The target is a bacterial CBS domain-containing protein.

Target sequence: MLKAKDLMTKDVITISPDATLADAIEILITKKISGMPVIDADKKMIGIISEKDILNFAFSGNLHNTKVKEAMTKNVTSFPPDADIDSITLAIGQHQFRRVPIVEDGKVLGIISRRDIIRVALQLGKK

Starting nanobody (VHH), numbered sequentially rather than by an antibody scheme: DVQLQASGGGSVQAGGSLRLSCVASQNLDIFTLMGWYRQVPGSQRERVALIIDEKATYAGSVEGRFTISRDNAKNSIYLQMNNLKPEDSAVYYCRALGSGDYWGQGTQVTVSS

The two are predicted to dock like this:
């Protein structure tokens, strides 16, 4: 059975909670990603910042002066590296997540996207 | 645990050039976004130039005159400032952002007419 660690993207782009929303936008656009984990000074994940989060906040403040921690999603659904892919697939489908972080001891080890799941489903169909 | 040391500021006449340097105490590859910002007393700090990987972006007021670059071997980023104007006078701060957010101590640029 495939585990989260077998599928996850390991080079995760992250951002400090004290960065601005303008910083977050520049990174998301340049790296061509729609969201990324927010990591504190102790390397612990404390949230996710996404294009949706920024858009929801866009009319409430100056993007150059508003911090990521003010707009990020704080209660993030995550999975351990030994989680079964079936559990992750179910969660993504039920909650319409585009991606979930893979976390151990509060630290991000990787990310699994909806596209990653679809790719694996095609390969499992060959067995 | 990351330190940034900015240098290269000074006084020049309008039309002149300066090159700012910022040396990091760690390899630049740990940072996602690096850049230069400036601040005039009584104003908010403003973005001047950013570099993410090899892509540079600039504030409209400096585009075509300023160039940001990086040298990974020297753990350094640079700001080449050409055709300087009195309105470019400010304290210039370098920044490196990743999982941490680090700022240099600033270097004064003064452009006289």
């Amino acid at each position: 059975m495939l585990k989260a660690k077998d599928l996850m993207t390991k080079d995760v782009i992250t951002i400090s909670p004290d960065a601005t929303l303008a910083d977050a936008i520049e990174i998301l656009i340049t790296k061509k990603i729609s969201g990324m984990p927010v990591i504190d000074a102790d390397k612990k994940m404390i949230g996710i910042i996404s294009e949706k989060d920024i858009l929801n906040f866009a009319f409430s403040g100056n993007l150059h002066n508003t911090k990521v921690k003010e707009a990020m999603t704080k209660n993030v659904t995550s999975f351990p590296p030994d989680a079964d892919i079936d559990s992750i697939t179910l969660a993504i489908g039920q909650h319409q997540f585009r991606r979930v972080p893979i976390v151990e001891d509060g630290k991000v080890l990787g990310i699994i996207s909806r596209r990653d799941i679809i790719r694996v489903a095609l390969q499992l169909g060959k067995k | 645990d990351v330190q940034l040391q900015a240098s290269g500021g000074g006084s020049v006449q309008a039309g002149g050039s300066l090159r700012l340097s910022c040396v990091a105490s760690q390899n630049l590859d740990i940072f996602t976004l690096m850049g230069w910002y400036r601040q005039v007393p009584g104003s908010q700090r403003e973005r001047v130039a950013l570099i993410i990987d090899e892509k540079a972006t600039y504030a409209g007021s400096v585009e075509g005159r300023f160039t940001i670059s990086r040298d990974n071997a020297k753990n350094s980023i640079y700001l080449q400032m050409n055709n300087l104007k009195p309105e470019d006078s400010a304290v210039y701060y370098c920044r490196a952002l990743g999982s941490g957010d680090y700022w240099g101590q600033g270097t004064q640029v003064t452009v006289s007419s």

All structures here are computational predictions, and all outcomes come from scoring their interfaces rather than from measurement.

The first mutant, D101N, is superior to the starting nanobody by the score and becomes the working design. Both Asp and Asn at this CDR3 position only graze the target's Ser16, Asp18 and Ala19. The mutation removes a negative charge with little change in shape, so it may ease repulsion from target Asp18.

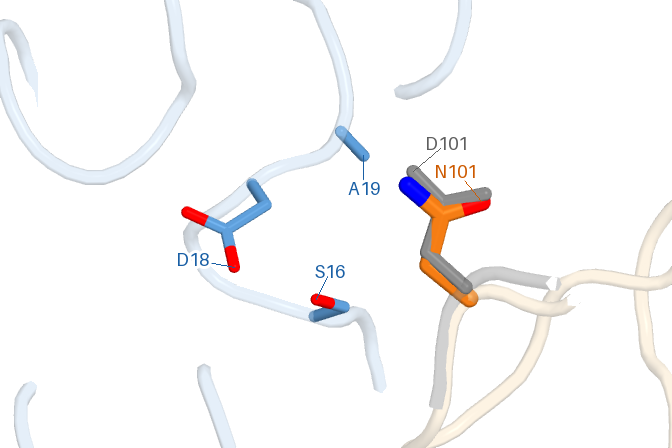
D101N near target Ser16, Asp18 and Ala19, with the old side chain in gray, the new one in orange and target residues in blue. These views use one predicted model apiece and draw its polar contacts as dashes; the text goes by what most predictions agree on, which may be fewer bonds.

Combining I52M in CDR2 with R95S in CDR3 gives a far inferior mutant. In the working design, Ile52 rests against the target's helical residues Glu26, Ile27 and Thr30, while binder Arg95 forms a salt bridge with target Asp23. The mutant cannot be placed reliably on the target. Serine cannot supply the salt bridge and flexible methionine may fit less well, but their effects are not separated.

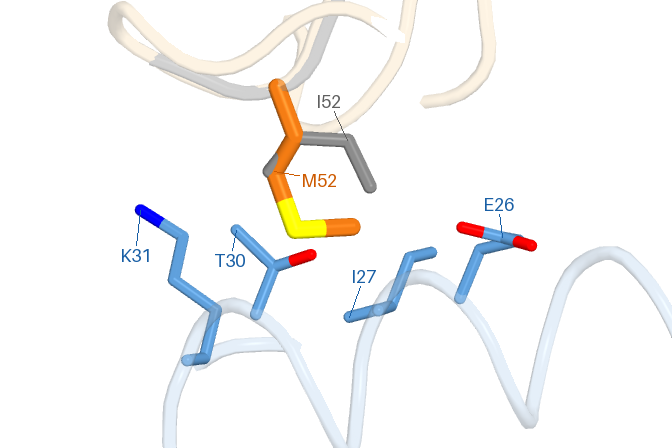
I52M laid onto the earlier design's pose, with target Glu26, Ile27, Thr30 and Lys31.

The CDR2 pair L50I and A56G is superior by the score, and both mutations are carried forward. Binder residue 50 lies against target Glu26 as either leucine or isoleucine, and residue 56 makes no lasting contact as alanine or glycine. The contacts do not explain the gain, which could reflect a subtle change in side-chain fit or loop flexibility.

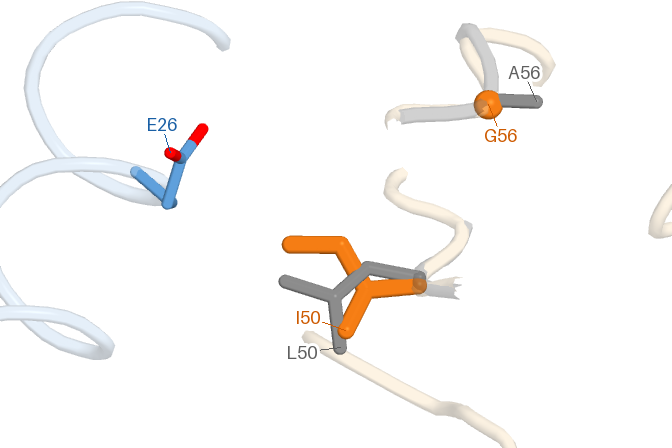
L50I and A56G, shown with target Glu26.

With T57P in CDR2 and S99H in CDR3, the nanobody is greatly inferior to the working design. Beforehand, binder Thr57 brushes target Glu26 and binder Ser99 sits against Ile39 on a target strand; afterwards, the predicted binding arrangement is uncertain. Proline may distort the backbone, or histidine may crowd the site that serine occupies.

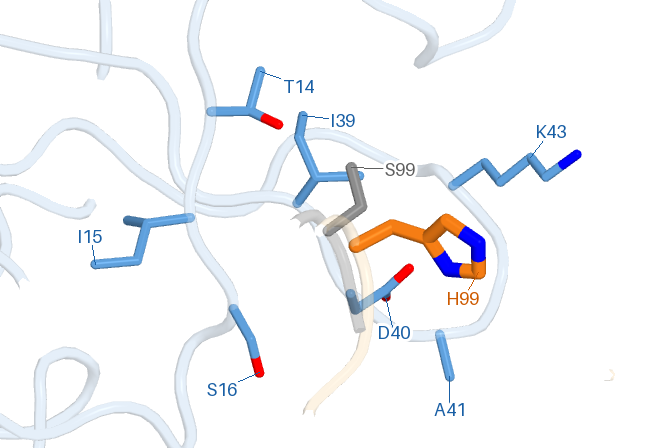
S99H among target residues including Ser16, Ile39, Asp40 and Lys43.

R95F alone is far inferior by the score. The binder's salt bridge to target Asp23 gives way to a glancing contact from the phenyl ring. Also lost are the salt bridge from framework Arg47 to target Glu26, the packing of binder Leu97 against target Asp23, and the backbone hydrogen bond between binder Gly98 and target Ser16. New hydrogen bonds from binder Tyr37 to target Asp23 and from binder Asn101 to the backbone of target Asp18 do not compensate. The arginine appears to hold the surrounding interface in position.

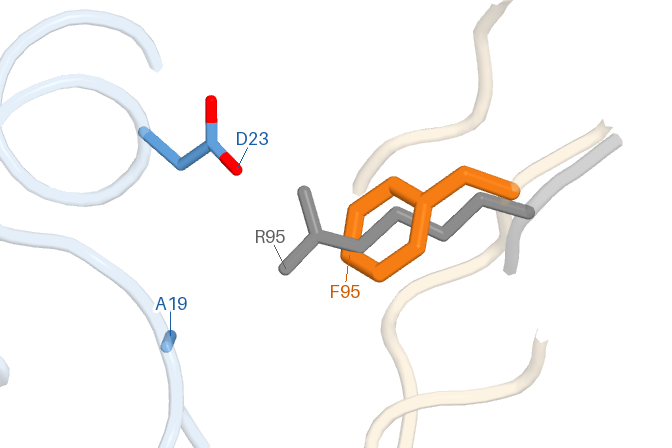
R95F beside target Ala19 and Asp23.

In CDR1, L33N yields an inferior mutant. Leucine contacts both Asp23 and Ile27 on the target helix, whereas asparagine keeps only the Ile27 contact. The polar amide probably covers this surface less well and costs more to remove from water.

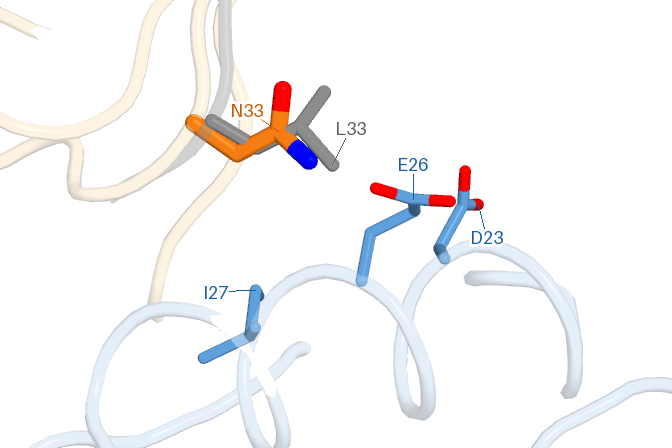
L33N with target Asp23, Glu26 and Ile27.

The reversion I50L is inferior by the score, so the working design keeps Ile50. Either side chain meets target Glu26, but with leucine, binder Ser99 no longer rests on target Ile39. Because binder Gly56 remains, this comparison isolates a preference for isoleucine over leucine, perhaps because branching nearer the backbone seats the nanobody differently.

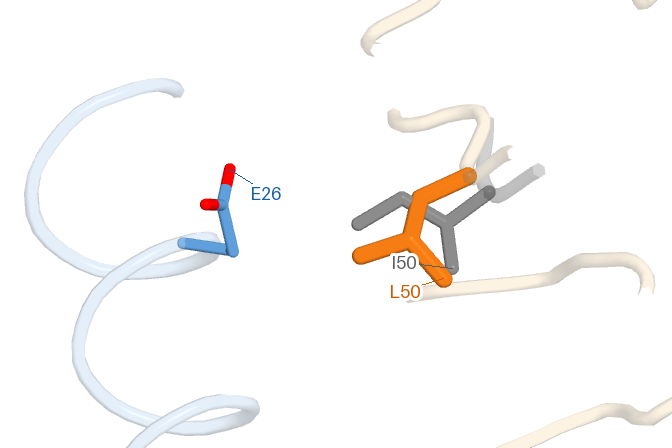
I50L next to target Glu26.

T57R leaves the score essentially unchanged and is not adopted. Arginine turns a marginal CDR2 contact with target Glu26 into a salt bridge. The attraction may be offset by the cost of ordering and desolvating a long, charged side chain, so an added salt bridge need not improve a design.

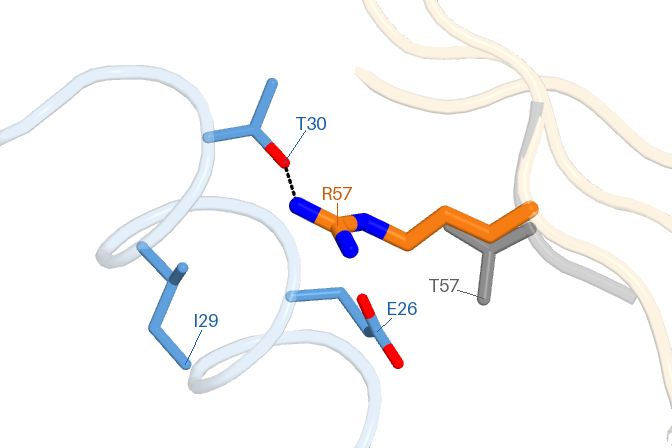
T57R with target Glu26, Ile29 and Thr30.

The mutant carrying I52R and G98L is inferior by a wide margin. It has no dependable predicted placement, so its contacts cannot be assigned. Arginine puts a charge where binder Ile52 fits against the target helix, and leucine adds bulk where the binder's Gly98 backbone bonds to target Ser16. Either could be disruptive.

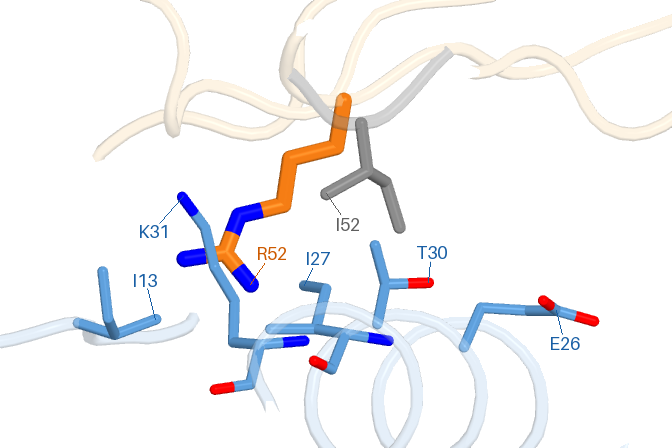
I52R laid onto the earlier design's pose, with target Ile13, Glu26, Ile27, Thr30 and Lys31.

By the score, the single mutation I52A is far inferior. Alanine removes most of the side chain that spans target Glu26, Ile27 and Thr30, and the prediction no longer settles on a trustworthy complex. This suggests that the nonpolar bulk of binder Ile52 is a central support of the interface.

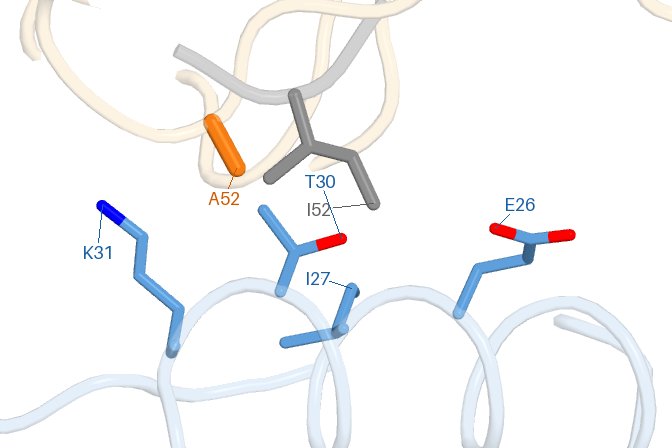
I52A facing target Glu26, Ile27, Thr30 and Lys31.

S99D is on a par with the working design, which retains serine. The aspartate exchanges contact with target Ile39 for a salt bridge to target Lys43, while binder Gly98 loses its backbone hydrogen bond to target Ser16. The gain and the losses plausibly cancel.

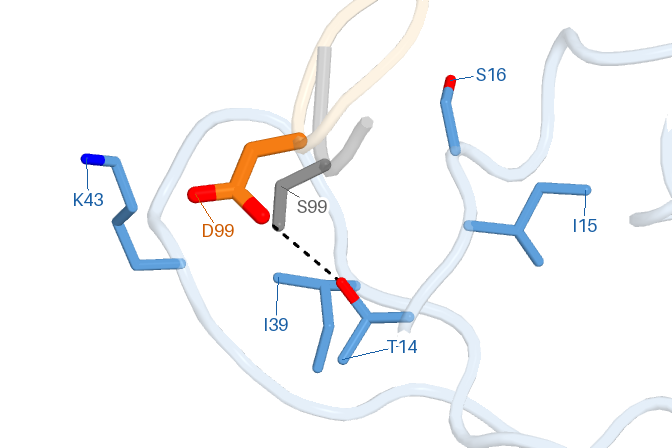
S99D near target Thr14, Ile15, Ser16, Ile39 and Lys43.

Pairing T32L in CDR1 with S99G in CDR3 makes the design much inferior. Binder Leu32 keeps threonine's contact with target Ile27 and also reaches target Ile13. However, binder Gly99 gives up the contact with target Ile39, and the neighboring backbone bond to target Ser16 disappears. Glycine may loosen CDR3, or the larger leucine may displace the nanobody; the pair does not distinguish these possibilities.

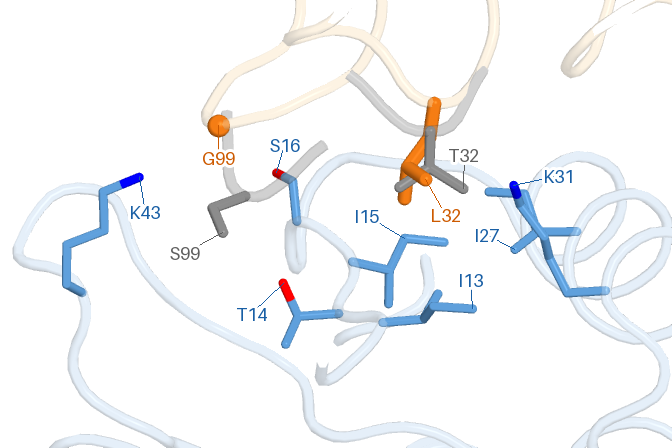
T32L and S99G with target residues including Ile13, Ser16, Ile27 and Lys43.

L33R together with K55Q is far inferior by the score. In the working design, Leu33 lies against target Asp23 and Ile27, while Lys55 of CDR2 only skims target Thr30. No reliable complex emerges for the mutant. Although acidic target residues are nearby, arginine may fit poorly in leucine's place; a contribution from K55Q cannot be excluded.

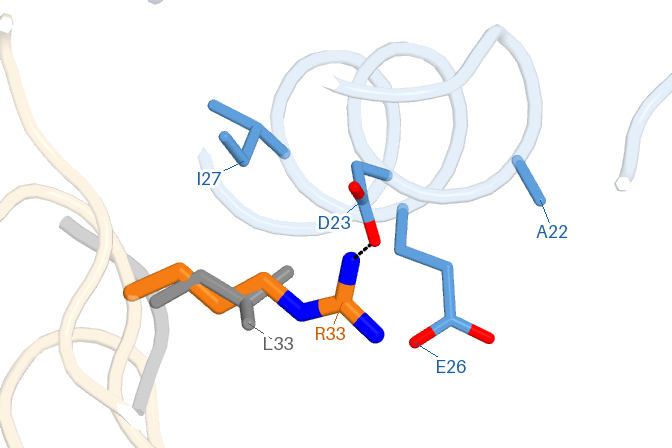
L33R beside target Ala22, Asp23, Glu26 and Ile27.

The CDR3 mutation G100S makes no appreciable difference to the score and is set aside. Glycine and serine both have only a faint contact with target Ser16, consistent with a peripheral position that accepts a small side chain without benefiting from it.

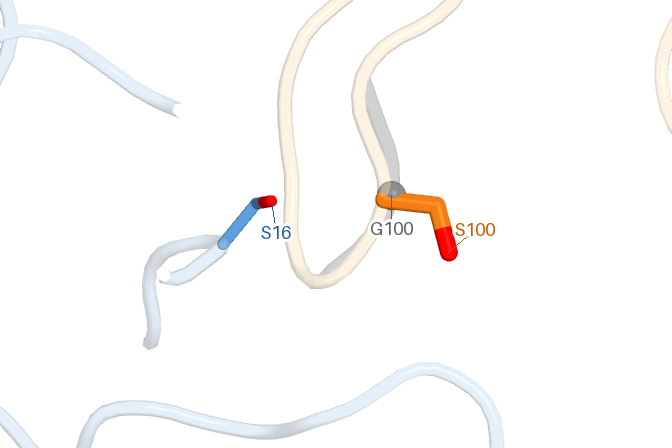
G100S near target Ser16.

A mutant with T32V and I50H is superior by the score and becomes the working design. Binder Val32, similar in shape to threonine but nonpolar, stays against target Ile27. Binder His50 preserves the contact with target Glu26 and adds a hydrogen bond to it. That glutamate also gains a hydrogen bond from binder Thr57 and loses its salt bridge with binder Arg47. A better hydrophobic match in CDR1, the reorganized polar contacts in CDR2, or both could account for the improvement.

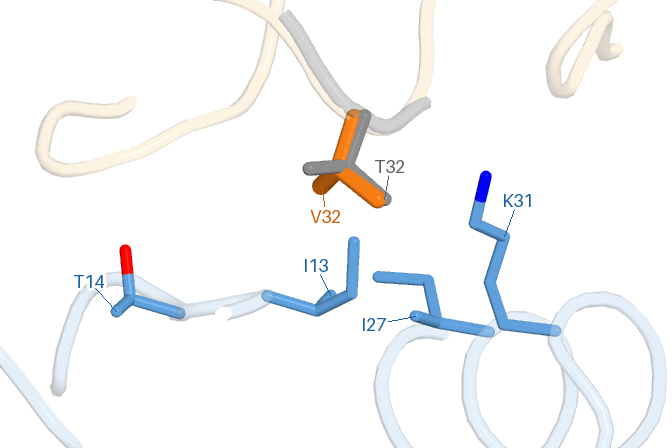
T32V with target Ile13, Thr14, Ile27 and Lys31.

Against this working design, I52L with N101S is greatly inferior. Binder Leu52 touches target Glu26, Ile27 and Thr30 just as isoleucine does, and binder Ser101 stays near target Ser16 while losing a slight contact with target Asp18. These small differences do not explain so large a drop. Exact shape may matter at binder position 52, but neither mutation is tested alone.

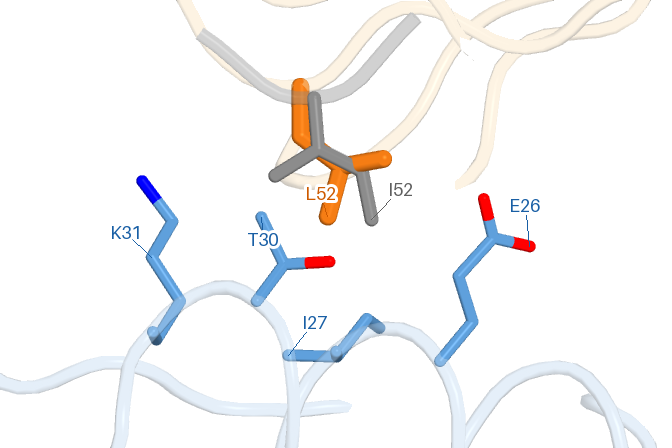
I52L against target Glu26, Ile27, Thr30 and Lys31.

Introducing L28I and H50L produces a mutant that is inferior by the score. CDR1 residue 28 has no persistent target contact in either form. Binder Leu50 scarcely reaches target Glu26, which loses its hydrogen bonds from both His50 and Thr57 of the binder. Loss of these polar partners is the likelier cause, although L28I could act indirectly.

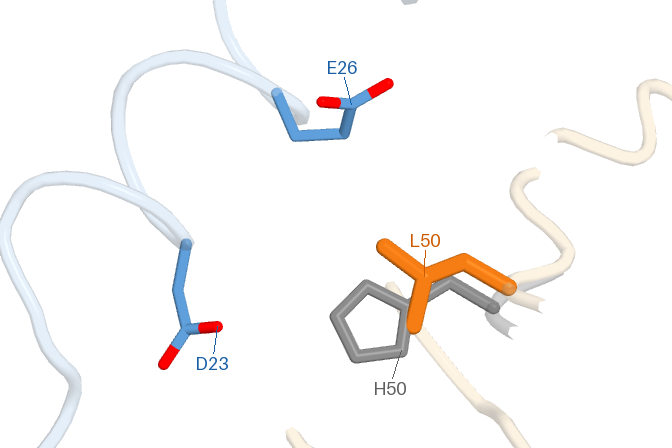
H50L with target Asp23 and Glu26.

D53Y in CDR2, combined with G98S in CDR3, proves far inferior. Tyrosine still lies against target Lys31 but cannot form aspartate's salt bridge with it. Binder Ser98 maintains the backbone hydrogen bond to target Ser16, and binder Ser99 gains a backbone hydrogen bond to the same residue. The missing charge pair is a plausible explanation, though replacing glycine may also strain the loop.

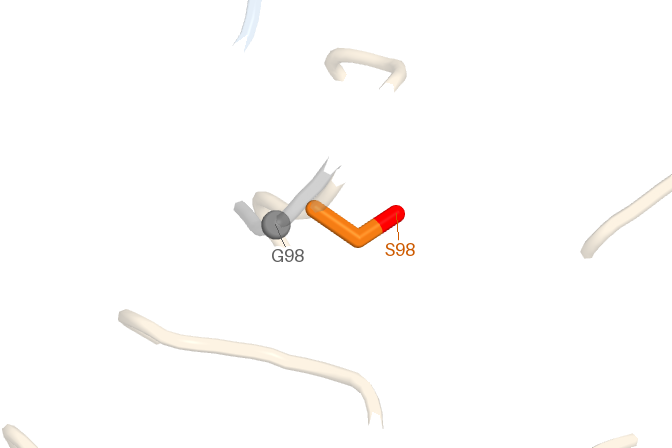
G98S, with no target residue close enough to be drawn.

The S99Y mutant is inferior by the score and is not retained. Serine sits against target Ile39, whereas tyrosine leans on target Lys43 instead. The aromatic ring may be too large for the original position, and its new contact seems a poor substitute.

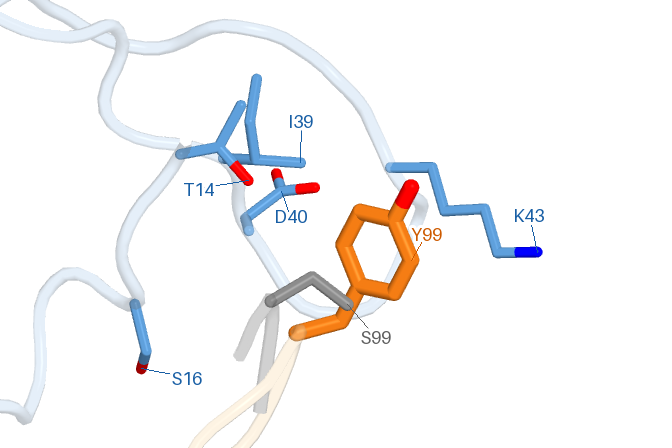
S99Y among target Thr14, Ser16, Ile39, Asp40 and Lys43.

The best design overall carries T32V, L50H (by way of isoleucine), A56G and D101N. It is far superior to the starting nanobody by the score, and its interface is predicted with moderate confidence.

Final sequence: DVQLQASGGGSVQAGGSLRLSCVASQNLDIFVLMGWYRQVPGSQRERVAHIIDEKGTYAGSVEGRFTISRDNAKNSIYLQMNNLKPEDSAVYYCRALGSGNYWGQGTQVTVSS

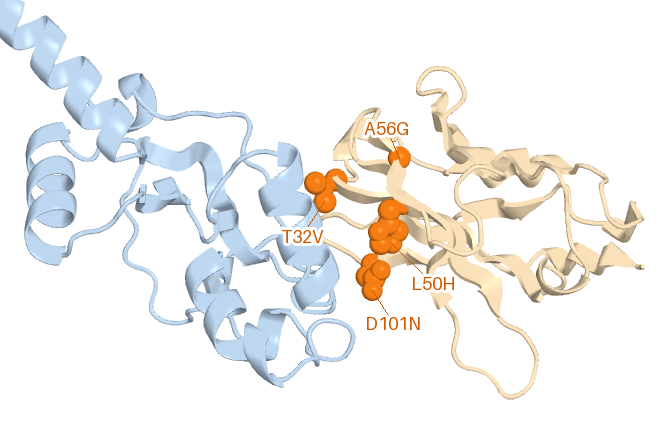
The whole final complex, with the target in pale blue, the binder in pale orange and side chains that differ from the start as orange spheres.

The predictions favor a binder that covers the target's helical surface from Asp23 to Lys31 with nonpolar side chains and pairs with the charges at either end. On the binder, Ile52 supplies key packing, with Leu33 and a compact residue such as Val32 against target Ile27. Binder Arg95 pairs with target Asp23, and binder Asp53 with target Lys31, although only the arginine is tested alone. Target Glu26 is best served, among these designs, by hydrogen bonds from binder His50 and Thr57; an extra salt bridge from position 57 brings no gain.

Along CDR3, the favored arrangement keeps Leu97, which is never mutated, against target Ala19 and Asp23, and the Gly98 backbone bonded to target Ser16. Binder position 99 suits a small polar side chain, either serine against target Ile39 or aspartate toward target Lys43. At binder position 101, neutral asparagine is preferred to aspartate near target Asp18.

The clearest things to avoid in the binder are trimming Ile52 to alanine, exchanging Arg95 for an uncharged ring, and placing asparagine at 33, leucine at 50 or tyrosine at 99. Paired mutations also caution against other replacements of Ile52 and against removing the charge of Asp53. For predicted binding, a new contact seldom repays the loss of an established one.